# Fitting a minibinder to a fibrinogen C-terminal domain

The surface this minibinder covered combined an exposed β-strand, a neighboring helical patch and several loops. It belonged to a fibrinogen C-terminal domain-containing protein from Clupeocephala. Every structure and binding effect described here was computed, not measured.

Target sequence: MGSVCAGLGDANGEYWFGLEFMHRITARGKYELLVEMEDFDGTKASARYSSFSVGGECDGYKLTVSGFTDGGAGDGLARHNNMKFTTFDKDQDIWENNCAKSYLGGFWYDKCHSTNPNGIYRWGADATIYAIGVEWKLWKGHDYSLKSISFKIRPAK

Starting binder, 77 residues: RRQYRVDIYAFPRRGILIVEIEDEDGEPLYLILFLPPSEEYEADWEYDEDDDDTVIIIVEFEDGDEIVIRRYRVDVQ

Predicted structure:
């Protein structure tokens, strides 16, 4: 027996298996999150969250994080906490326009972002188009695209 | 050398790659990579020969006319 969330999600081809996967994992237990990033000089930074979860489809796959510990990057998810996931074809942000279309990504946008992991990959400093890169504002600003960023998730202990 | 079970799940149209890594005791680690959306990803993994606690994730995809290859070093401890 489960709940069926009719009318929330648009069936734009395939299911949102990646978000649903994250939801199912984090709904069953307590998970922590480590966001790891690296610039093109080889310098690394991180942001750790002792609690990480993703809501279900009816809840817009809402991001919930808490328990921040600074690994040099700053709390780049603070604006994104409790935001729904927005893509080109499904606008769930708090802006009247689509952040994913404006910043060329998919993420838990608000109006719109302080991090853009799915942004346009650039080679470091690039001010050609504002804030479209793979960015973490509190570390390298909106005119620098990171070499890498990843979410690493494990059971909390 | 420690043995890891690595499963890779690709969601190219949404720009997401999920990597599940389990150690010999079944303890899970999940890696979520945010990548440019694409028609498909070609993904594989390998051990780091110099570091028993590192797995390398290799992802290949087309971006316009280019073939882009990304390598991710993952500390699994």
């Amino acid at each position: 027996m489960g709940s069926v969330c009719a009318g929330l999600g648009d069936a734009n081809g395939e299911y949102w298996f990646g978000l649903e996967f994250m939801h199912r994992i984090t709904a069953r237990g307590k998970y922590e999150l480590l966001v790891e990033m690296e610039d093109f000089d080889g310098t690394k930074a991180s942001a750790r969250y002792s609690s990480f979860s993703v809501g279900g489809e009816c809840d817009g796959y809402k991001l919930t994080v808490s328990g921040f510990t600074d690994g040099g990057a700053g709390d780049g998810l603070a604006r994104h906490n409790n935001m729904k996931f927005t893509t080109f074809d499904k606008d769930q942000d708090i802006w009247e326009n689509n952040c994913a279309k404006s910043y060329l990504g998919g993420f838990w946008y608000d109006k719109c972002h302080s991090t853009n992991p799915n942004g346009i990959y650039r080679w470091g400093a690039d001010a050609t188009i504002y804030a479209i890169g793979v960015e973490w504002k509190l570390w390298k600003g909106h005119d620098y695209s990171l070499k890498s960023i990843s979410f690493k998730i494990r059971p909390a202990k | 050398r420690r043995q890891y079970r690595v499963d890779i799940y690709a969601f190219p149209r949404r720009g997401i790659l999920i990597v599940e890594i389990e150690d010999e005791d079944g303890e899970p680690l999940y890696l979520i990579l945010f990548l440019p959306p694409s028609e498909e990803y070609e993904a594989d993994w390998e051990y780091d020969e110099d570091d028993d606690d590192t797995v390398i994730i290799i992802v290949e995809f087309e971006d316009g006319d280019e073939i882009v290859i990304r390598r991710y070093r993952v500390d699994v401890q």

In the starting model, the binder's third strand paired with the target's strand, through backbone hydrogen bonds from binder Y30 to target I153 and from binder I32 to target F151. Binder F11 and I18 rested on the helical patch, while binder F34 reached target P117, N118 and F151.

Each variant was built on the best design so far, called the baseline, and compared with it. All mutations were in the binder and were discarded unless described as kept.

## The paired strand and the helical patch

I32→A/F34→Y/Q77→K was strongly disfavored by the calculation. No reliable binding pose emerged. Binder I32 had lain against target M22, F151 and I153, and alanine would fill little of that hydrophobic space. Tyrosine also added a hydroxyl at position 34, and lysine replaced a glutamine whose backbone had bonded to target R154, so the cause could not be singled out.

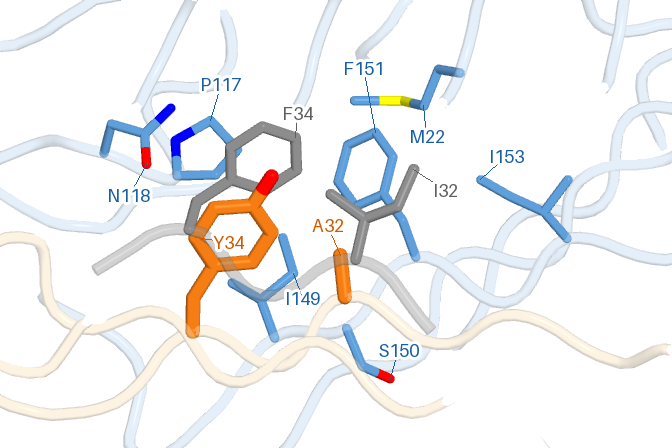
F34→Y and I32→A near target M22, P117, F151 and I153, with old side chains gray, new ones orange and target residues blue. Each close-up shows one of several predicted models, with close polar atoms joined by dashes; a bond that most other predictions lack is treated as absent in the text.

With F11→W/L29→E/L35→F, the modelled interface deteriorated. The tryptophan retained contact with target F17 and G18 and added a hydrogen bond to the backbone of target E14. However, the glutamate no longer lay against target K152, and position 35 lost its backbone bond to target N118. Binder P28 and Q77 also let go, so the losses probably outweighed the new bond.

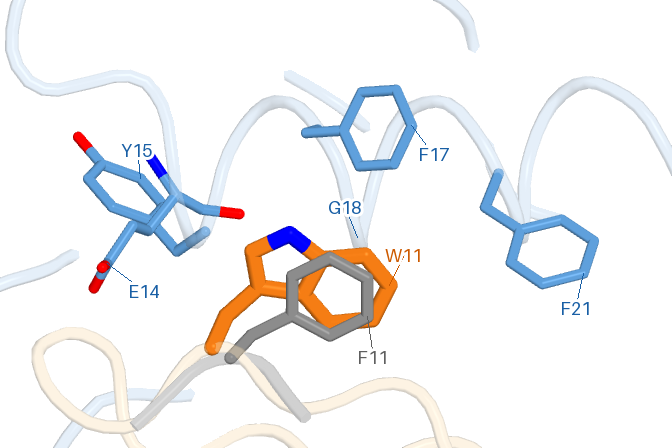
F11→W beside target E14, F17, G18 and F21.

G15→H/Y30→V/F34→N was far less likely to bind, by the model. It had no dependable pose. Binder Y30 had spanned target F21, I25 and Y31, a reach valine could hardly match. The variant also swapped the ring at 34 for a small polar group and added bulk near target N118, either of which might have contributed.

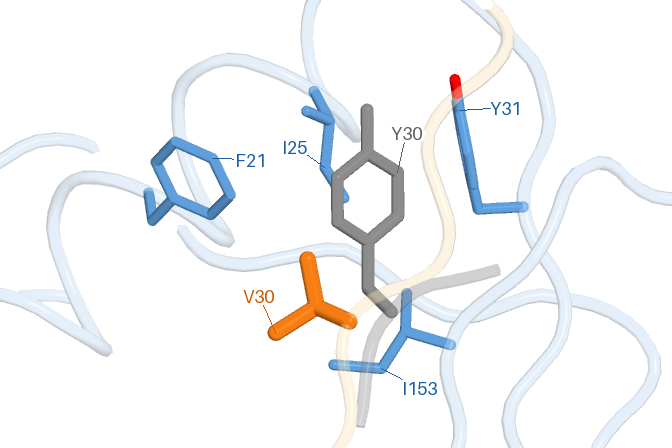
Y30→V beside target F21, I25, Y31 and I153.

I18→Y/Y30→S/I32→L/V74→E was predicted to weaken binding severely. The calculation could not place it with confidence. Binder I18, Y30 and I32 had together covered the hydrophobic surface around target F21 and M22. Enlarging one, shrinking another and reshaping the third plausibly spoiled the fit, while position 74 had only grazed target K152.

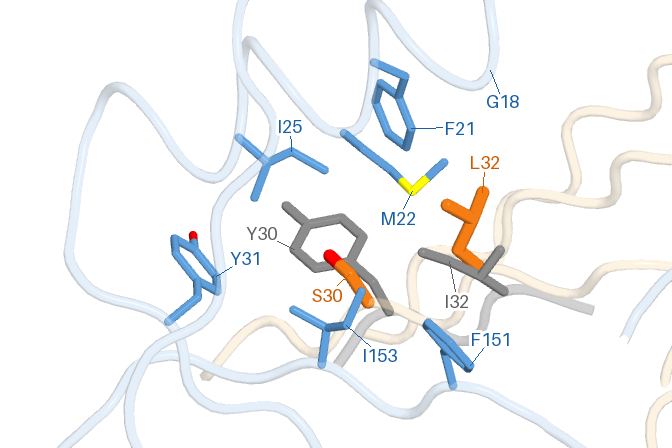
Y30→S and I32→L near target F21, M22, I25 and I153, with the variant laid onto the earlier design's pose.

## The strand's ends and the N118 loop

The modelled interface deteriorated sharply with F34→M/L35→Y/Q77→V. Methionine still met target P117 and N118 but no longer reached F151, and the valine lost the backbone bond to target R154. The tyrosine preserved the backbone bond to N118. A flexible chain may have been a poor substitute for a flat ring, although this variant did not isolate that change.

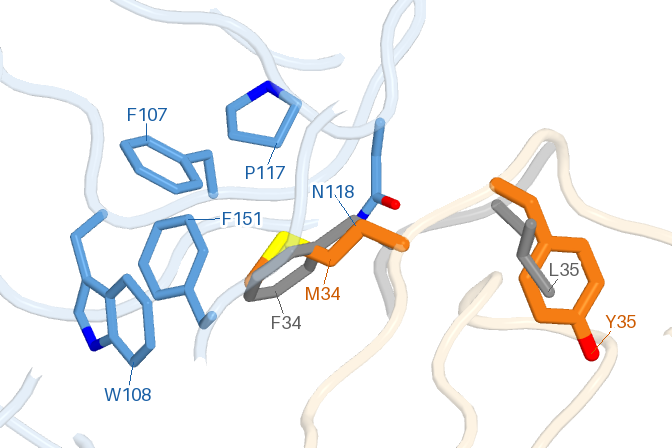
F34→M and L35→Y near target W108, P117, N118 and F151.

The calculation disfavored I32→V/L35→A/R70→S. Valine maintained the strand pairing and the contact with target F151 but, being a carbon smaller, lost M22 and I153. Alanine gave up the bond to target N118, and serine left target Y121. Binder R14 gained a backbone bond to N118, apparently too little to offset the shorter side chains.

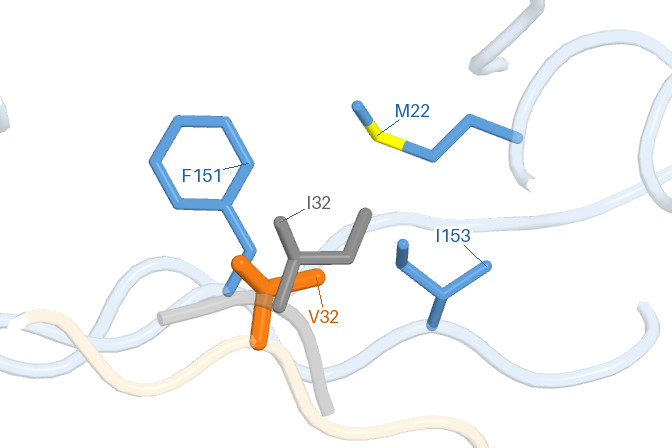
I32→V beside target M22, F151 and I153.

On its own, F34→E was predicted to weaken binding drastically. No convincing pose remained. The phenylalanine had nestled against target P117, N118 and F151, and the likely problem was the cost of burying a carboxylate in those largely nonpolar surroundings.

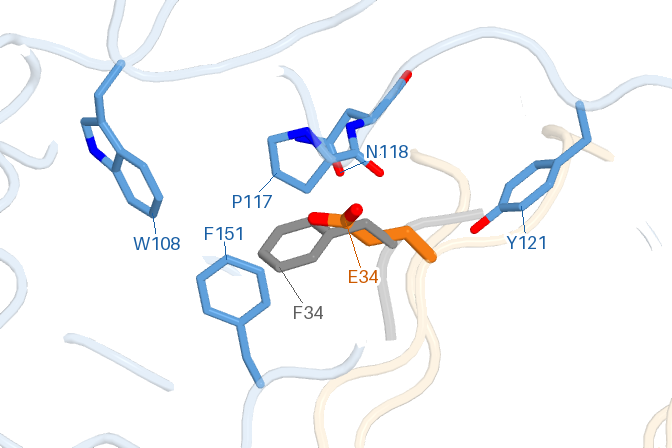
F34→E among target W108, P117, N118, Y121 and F151.

V76→S left the modelled interface about as good as before, and the baseline stood. Both side chains merely brushed target R154, which may explain the indifference. A salt bridge appeared between binder E27 and target K157 without any clear benefit.

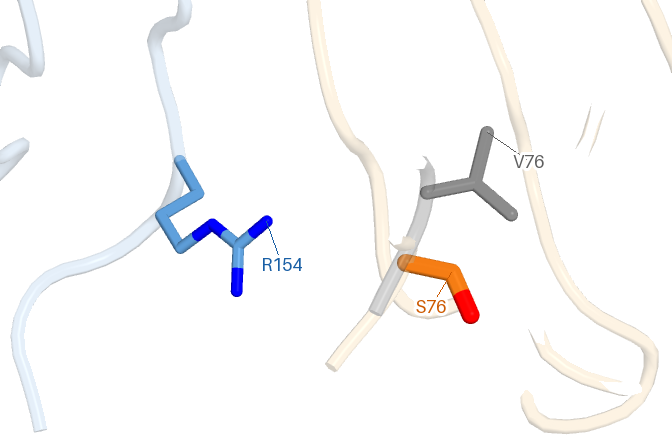
V76→S next to target R154.

## Along the paired strand

L29→I/Y30→K/I32→Y/L33→H made the binder much less likely to bind, by the model. Its position on the target became uncertain. Lysine brought a charge to the hydrophobic patch at target F21 and I25, and tyrosine may have been too bulky beside target M22 and F151. The flanking mutations also altered side chains that had rested on target S150, K152 and R154.

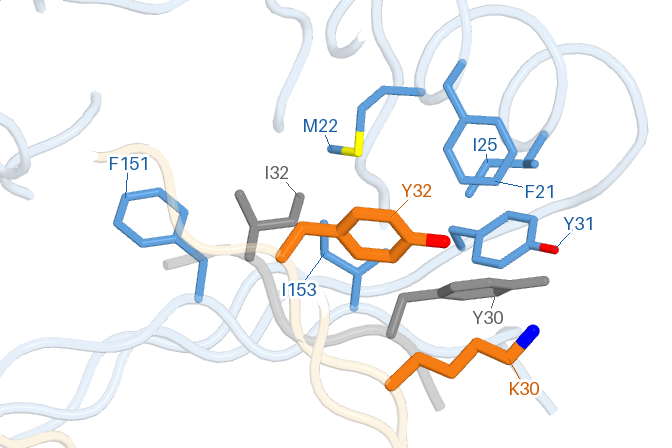
I32→Y and Y30→K near target F21, M22, I25, F151 and I153.

I18→F/L29→T/L31→I/L35→Y was disfavored by the calculation. Along the strand there were gains: threonine hydrogen-bonded to target R154, and isoleucine settled against target K152. Binder R14 also formed a backbone bond to target E14. But the phenylalanine held only target F21, losing G18, and position 35 lost its bond to target N118. These losses may have counted for more.

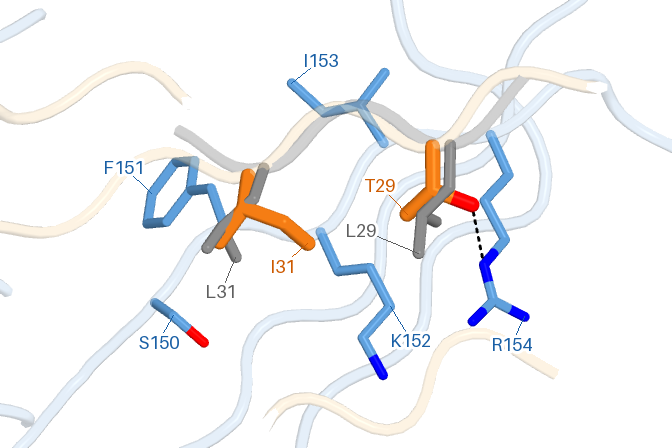
L29→T and L31→I along the target's strand from S150 to R154.

For G15→P/I18→T/F34→L, the prediction was much weaker binding. The model offered no trustworthy pose. Proline restricted the backbone near target N118, threonine put a smaller, polar group against target G18 and F21, and leucine removed the ring beside target P117. Any of these could have been harmful.

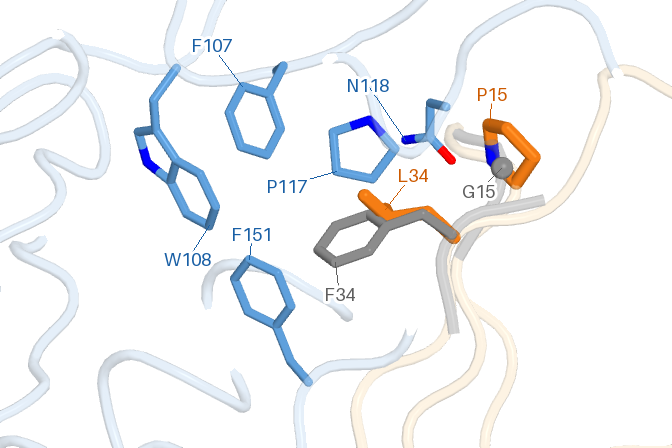
F34→L and G15→P near target W108, P117, N118 and F151, with the variant laid onto the earlier design's pose.

The calculation also came down heavily against L29→N/Y30→F/L31→R/F34→L. Again it found no reliable arrangement. Arginine brought positive charge near target K152, asparagine replaced a leucine that had lain on K152 and R154, and position 30 lost only its hydroxyl. Because leucine at 34 came along too, none of those changes could be judged separately.

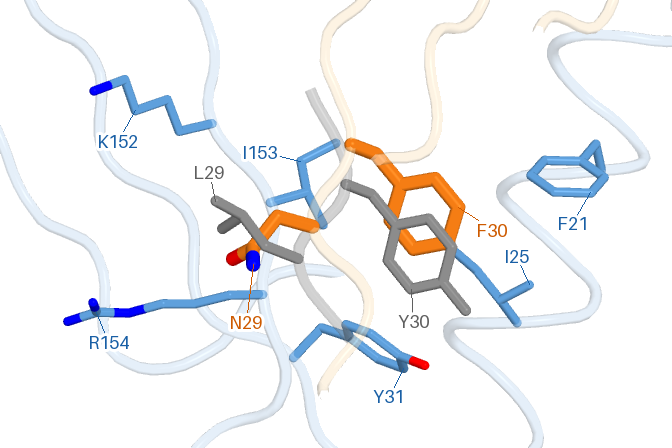
Y30→F and L29→N near target F21, I25, Y31, K152 and R154.

With F34→L alone, the modelled interface deteriorated greatly. Leucine stayed against target P117 but lost N118 and F151. Hydrophobicity was evidently not enough, and the site seemed to need the reach and flat shape of phenylalanine. This mutation could have accounted for much of the damage in the previous two variants.

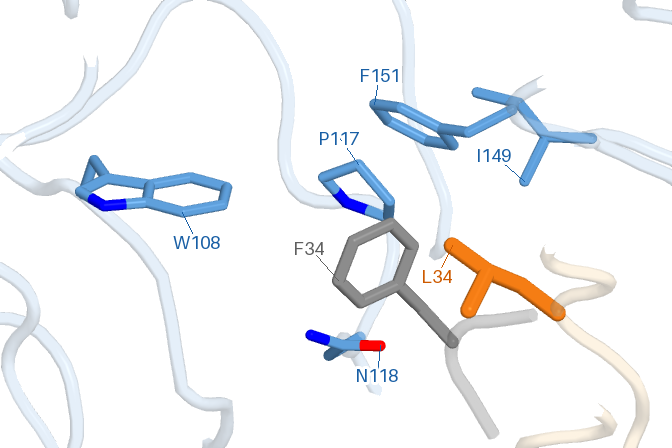
F34→L among target W108, P117, N118 and F151.

## The binder's tail and the rim near R154

E66→R/V76→F/Q77→N was predicted to strengthen binding, and all three mutations were kept in a new baseline. The new side chains did little directly: arginine grazed target W123, phenylalanine had no stable partner, and asparagine lost the backbone bond to target R154.

Elsewhere, binder R70 bonded to the backbone of target K147, and the backbone of binder R13 bonded to target E14. Binder R73 took over from D75 in bonding to target K152. A subtle reseating may have been responsible, but no single mutation could take the credit.

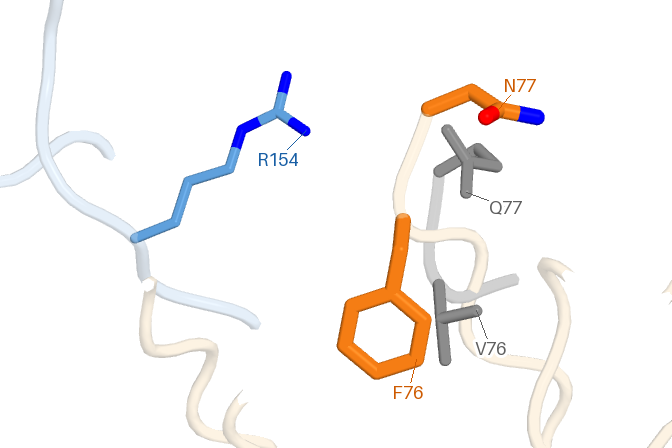
Q77→N and V76→F near target R154.

P28→N was strongly disfavored by the calculation. Proline had rested on target P155, whereas asparagine only skimmed I153, R154 and P155, and binder Y30 lost its side-chain contact with I153. A polar residue may have unsettled this end of the strand, though the small contact changes did not fully explain so large an effect.

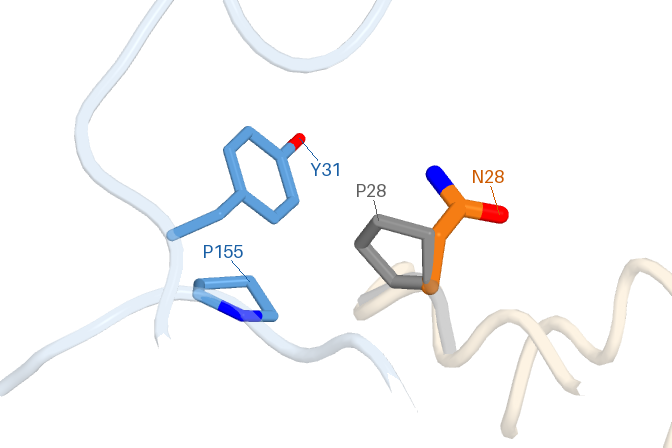
P28→N beside target Y31 and P155.

## The loop beside the helical patch

R14→H/F34→R/L35→Y/N77→Y was far less likely to bind, by the model. No pose could be assigned with confidence. Binder R14 had contacted target N12, Y15 and N118 and formed a salt bridge with D89, which histidine would struggle to reproduce. Given the earlier single mutations at 34, burying arginine there was also a strong suspect.

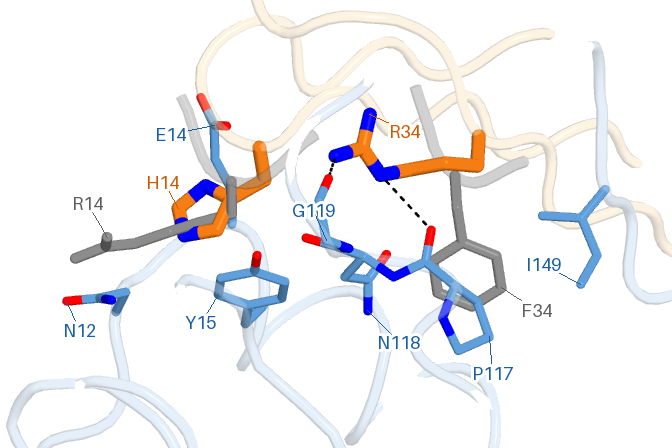
F34→R and R14→H near target N12, Y15, P117 and N118.

With R14→E, the modelled interface improved, and the mutation joined the baseline. The glutamate gave up arginine's contacts, including the salt bridge. Instead it lay against target W16 and F17 and hydrogen-bonded to the backbone of F17, G18 and L19, while binder I16 shifted from target Y15 to L19.

Backbone NH groups near the start of a helical turn often lack partners, and a carboxylate suits them well. Such capping probably outweighed the lost contacts.

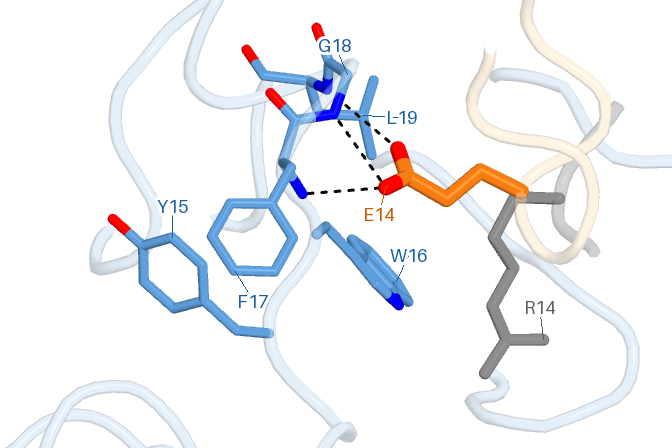
R14→E beside target Y15, W16, F17, G18 and L19, with the old binder laid onto the new pose.

## The Y121 loop and the strand's flanks

The calculation favored P28→V/D50→E/D63→V/D75→N, and all four mutations were carried forward. Binder D63 had touched target I120 and Y121 and bonded to the Y121 backbone. Valine instead lay against Y121 and W123, a sensible nonpolar match for their rings. Binder I18 and I32 gained contact with target M22 and F151, respectively, and binder G15 bonded to target N118.

Positions 50 and 75 had no lasting partners. Valine at 28 barely reached target P155, so neither proline nor that contact appeared essential. Position 63 was a plausible source of the gain, but was never changed alone.

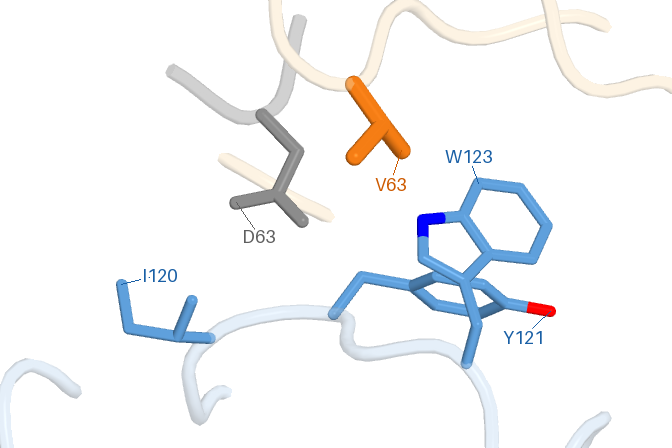
D63→V beside target I120, Y121 and W123.

Y30→I/L35→D/V74→L was predicted to weaken binding substantially. Isoleucine preserved the backbone pairing with target I153 and touched F21, but lost I25 and Y31. Binder Y9, I32 and F34 also lost hydrophobic contacts, while the aspartate stayed at the fringe of target N118. Leucine gained contact with target K152 and binder R13 formed a salt bridge with D89, yet these apparently could not make up for a looser core.

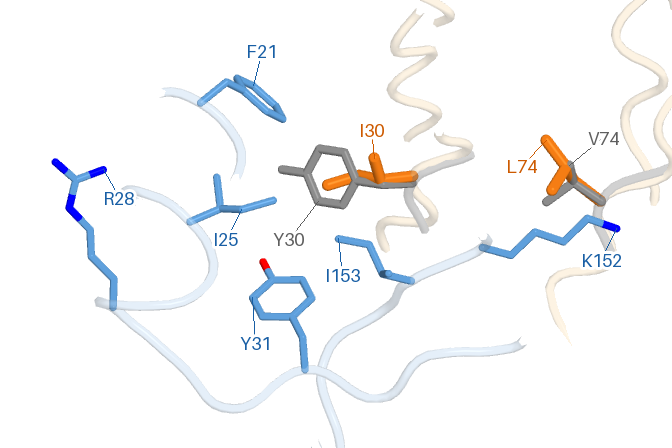
Y30→I and V74→L near target F21, I25, Y31, K152 and I153.

## The whole interface

The best design carried R14→E/P28→V/D50→E/D63→V/E66→R/D75→N/V76→F/Q77→N. It was predicted to bind far more strongly than the starting design, and its interface was modelled with confidence.

Final binder: RRQYRVDIYAFPREGILIVEIEDEDGEVLYLILFLPPSEEYEADWEYDEEDDDTVIIIVEFEVGDRIVIRRYRVNFN

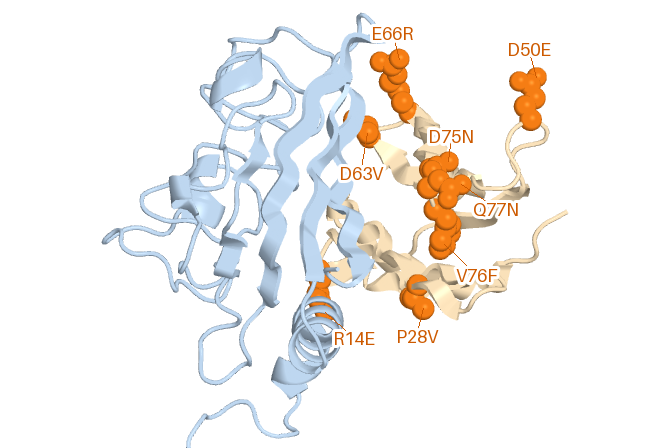
The final complex, with the target pale blue, the binder pale orange and side chains that differ from the start shown as orange spheres.

For this target, the predictions favored a binder strand paired with target F151 and I153, carrying well-fitted hydrophobic side chains. Phenylalanine at binder position 34 had the clearest support, filling the site formed by target M22, W108, P117, N118 and F151. Tyrosine at 30 and isoleucine at 32 and 18 also belonged to every favored design, although they were only changed in combinations.

Around that core, the calculations favored glutamate at 14, facing the target's backbone near F17 and G18. With less certainty, they supported valine at 63 against target Y121 and W123. Position 76 appeared tolerant.

The predictions argued against charge or a smaller aliphatic side chain at 34, against asparagine at 28, and against variants that shrank 30 or 32. New polar contacts at the rim did not rescue any modelled interface that had lost part of its hydrophobic core.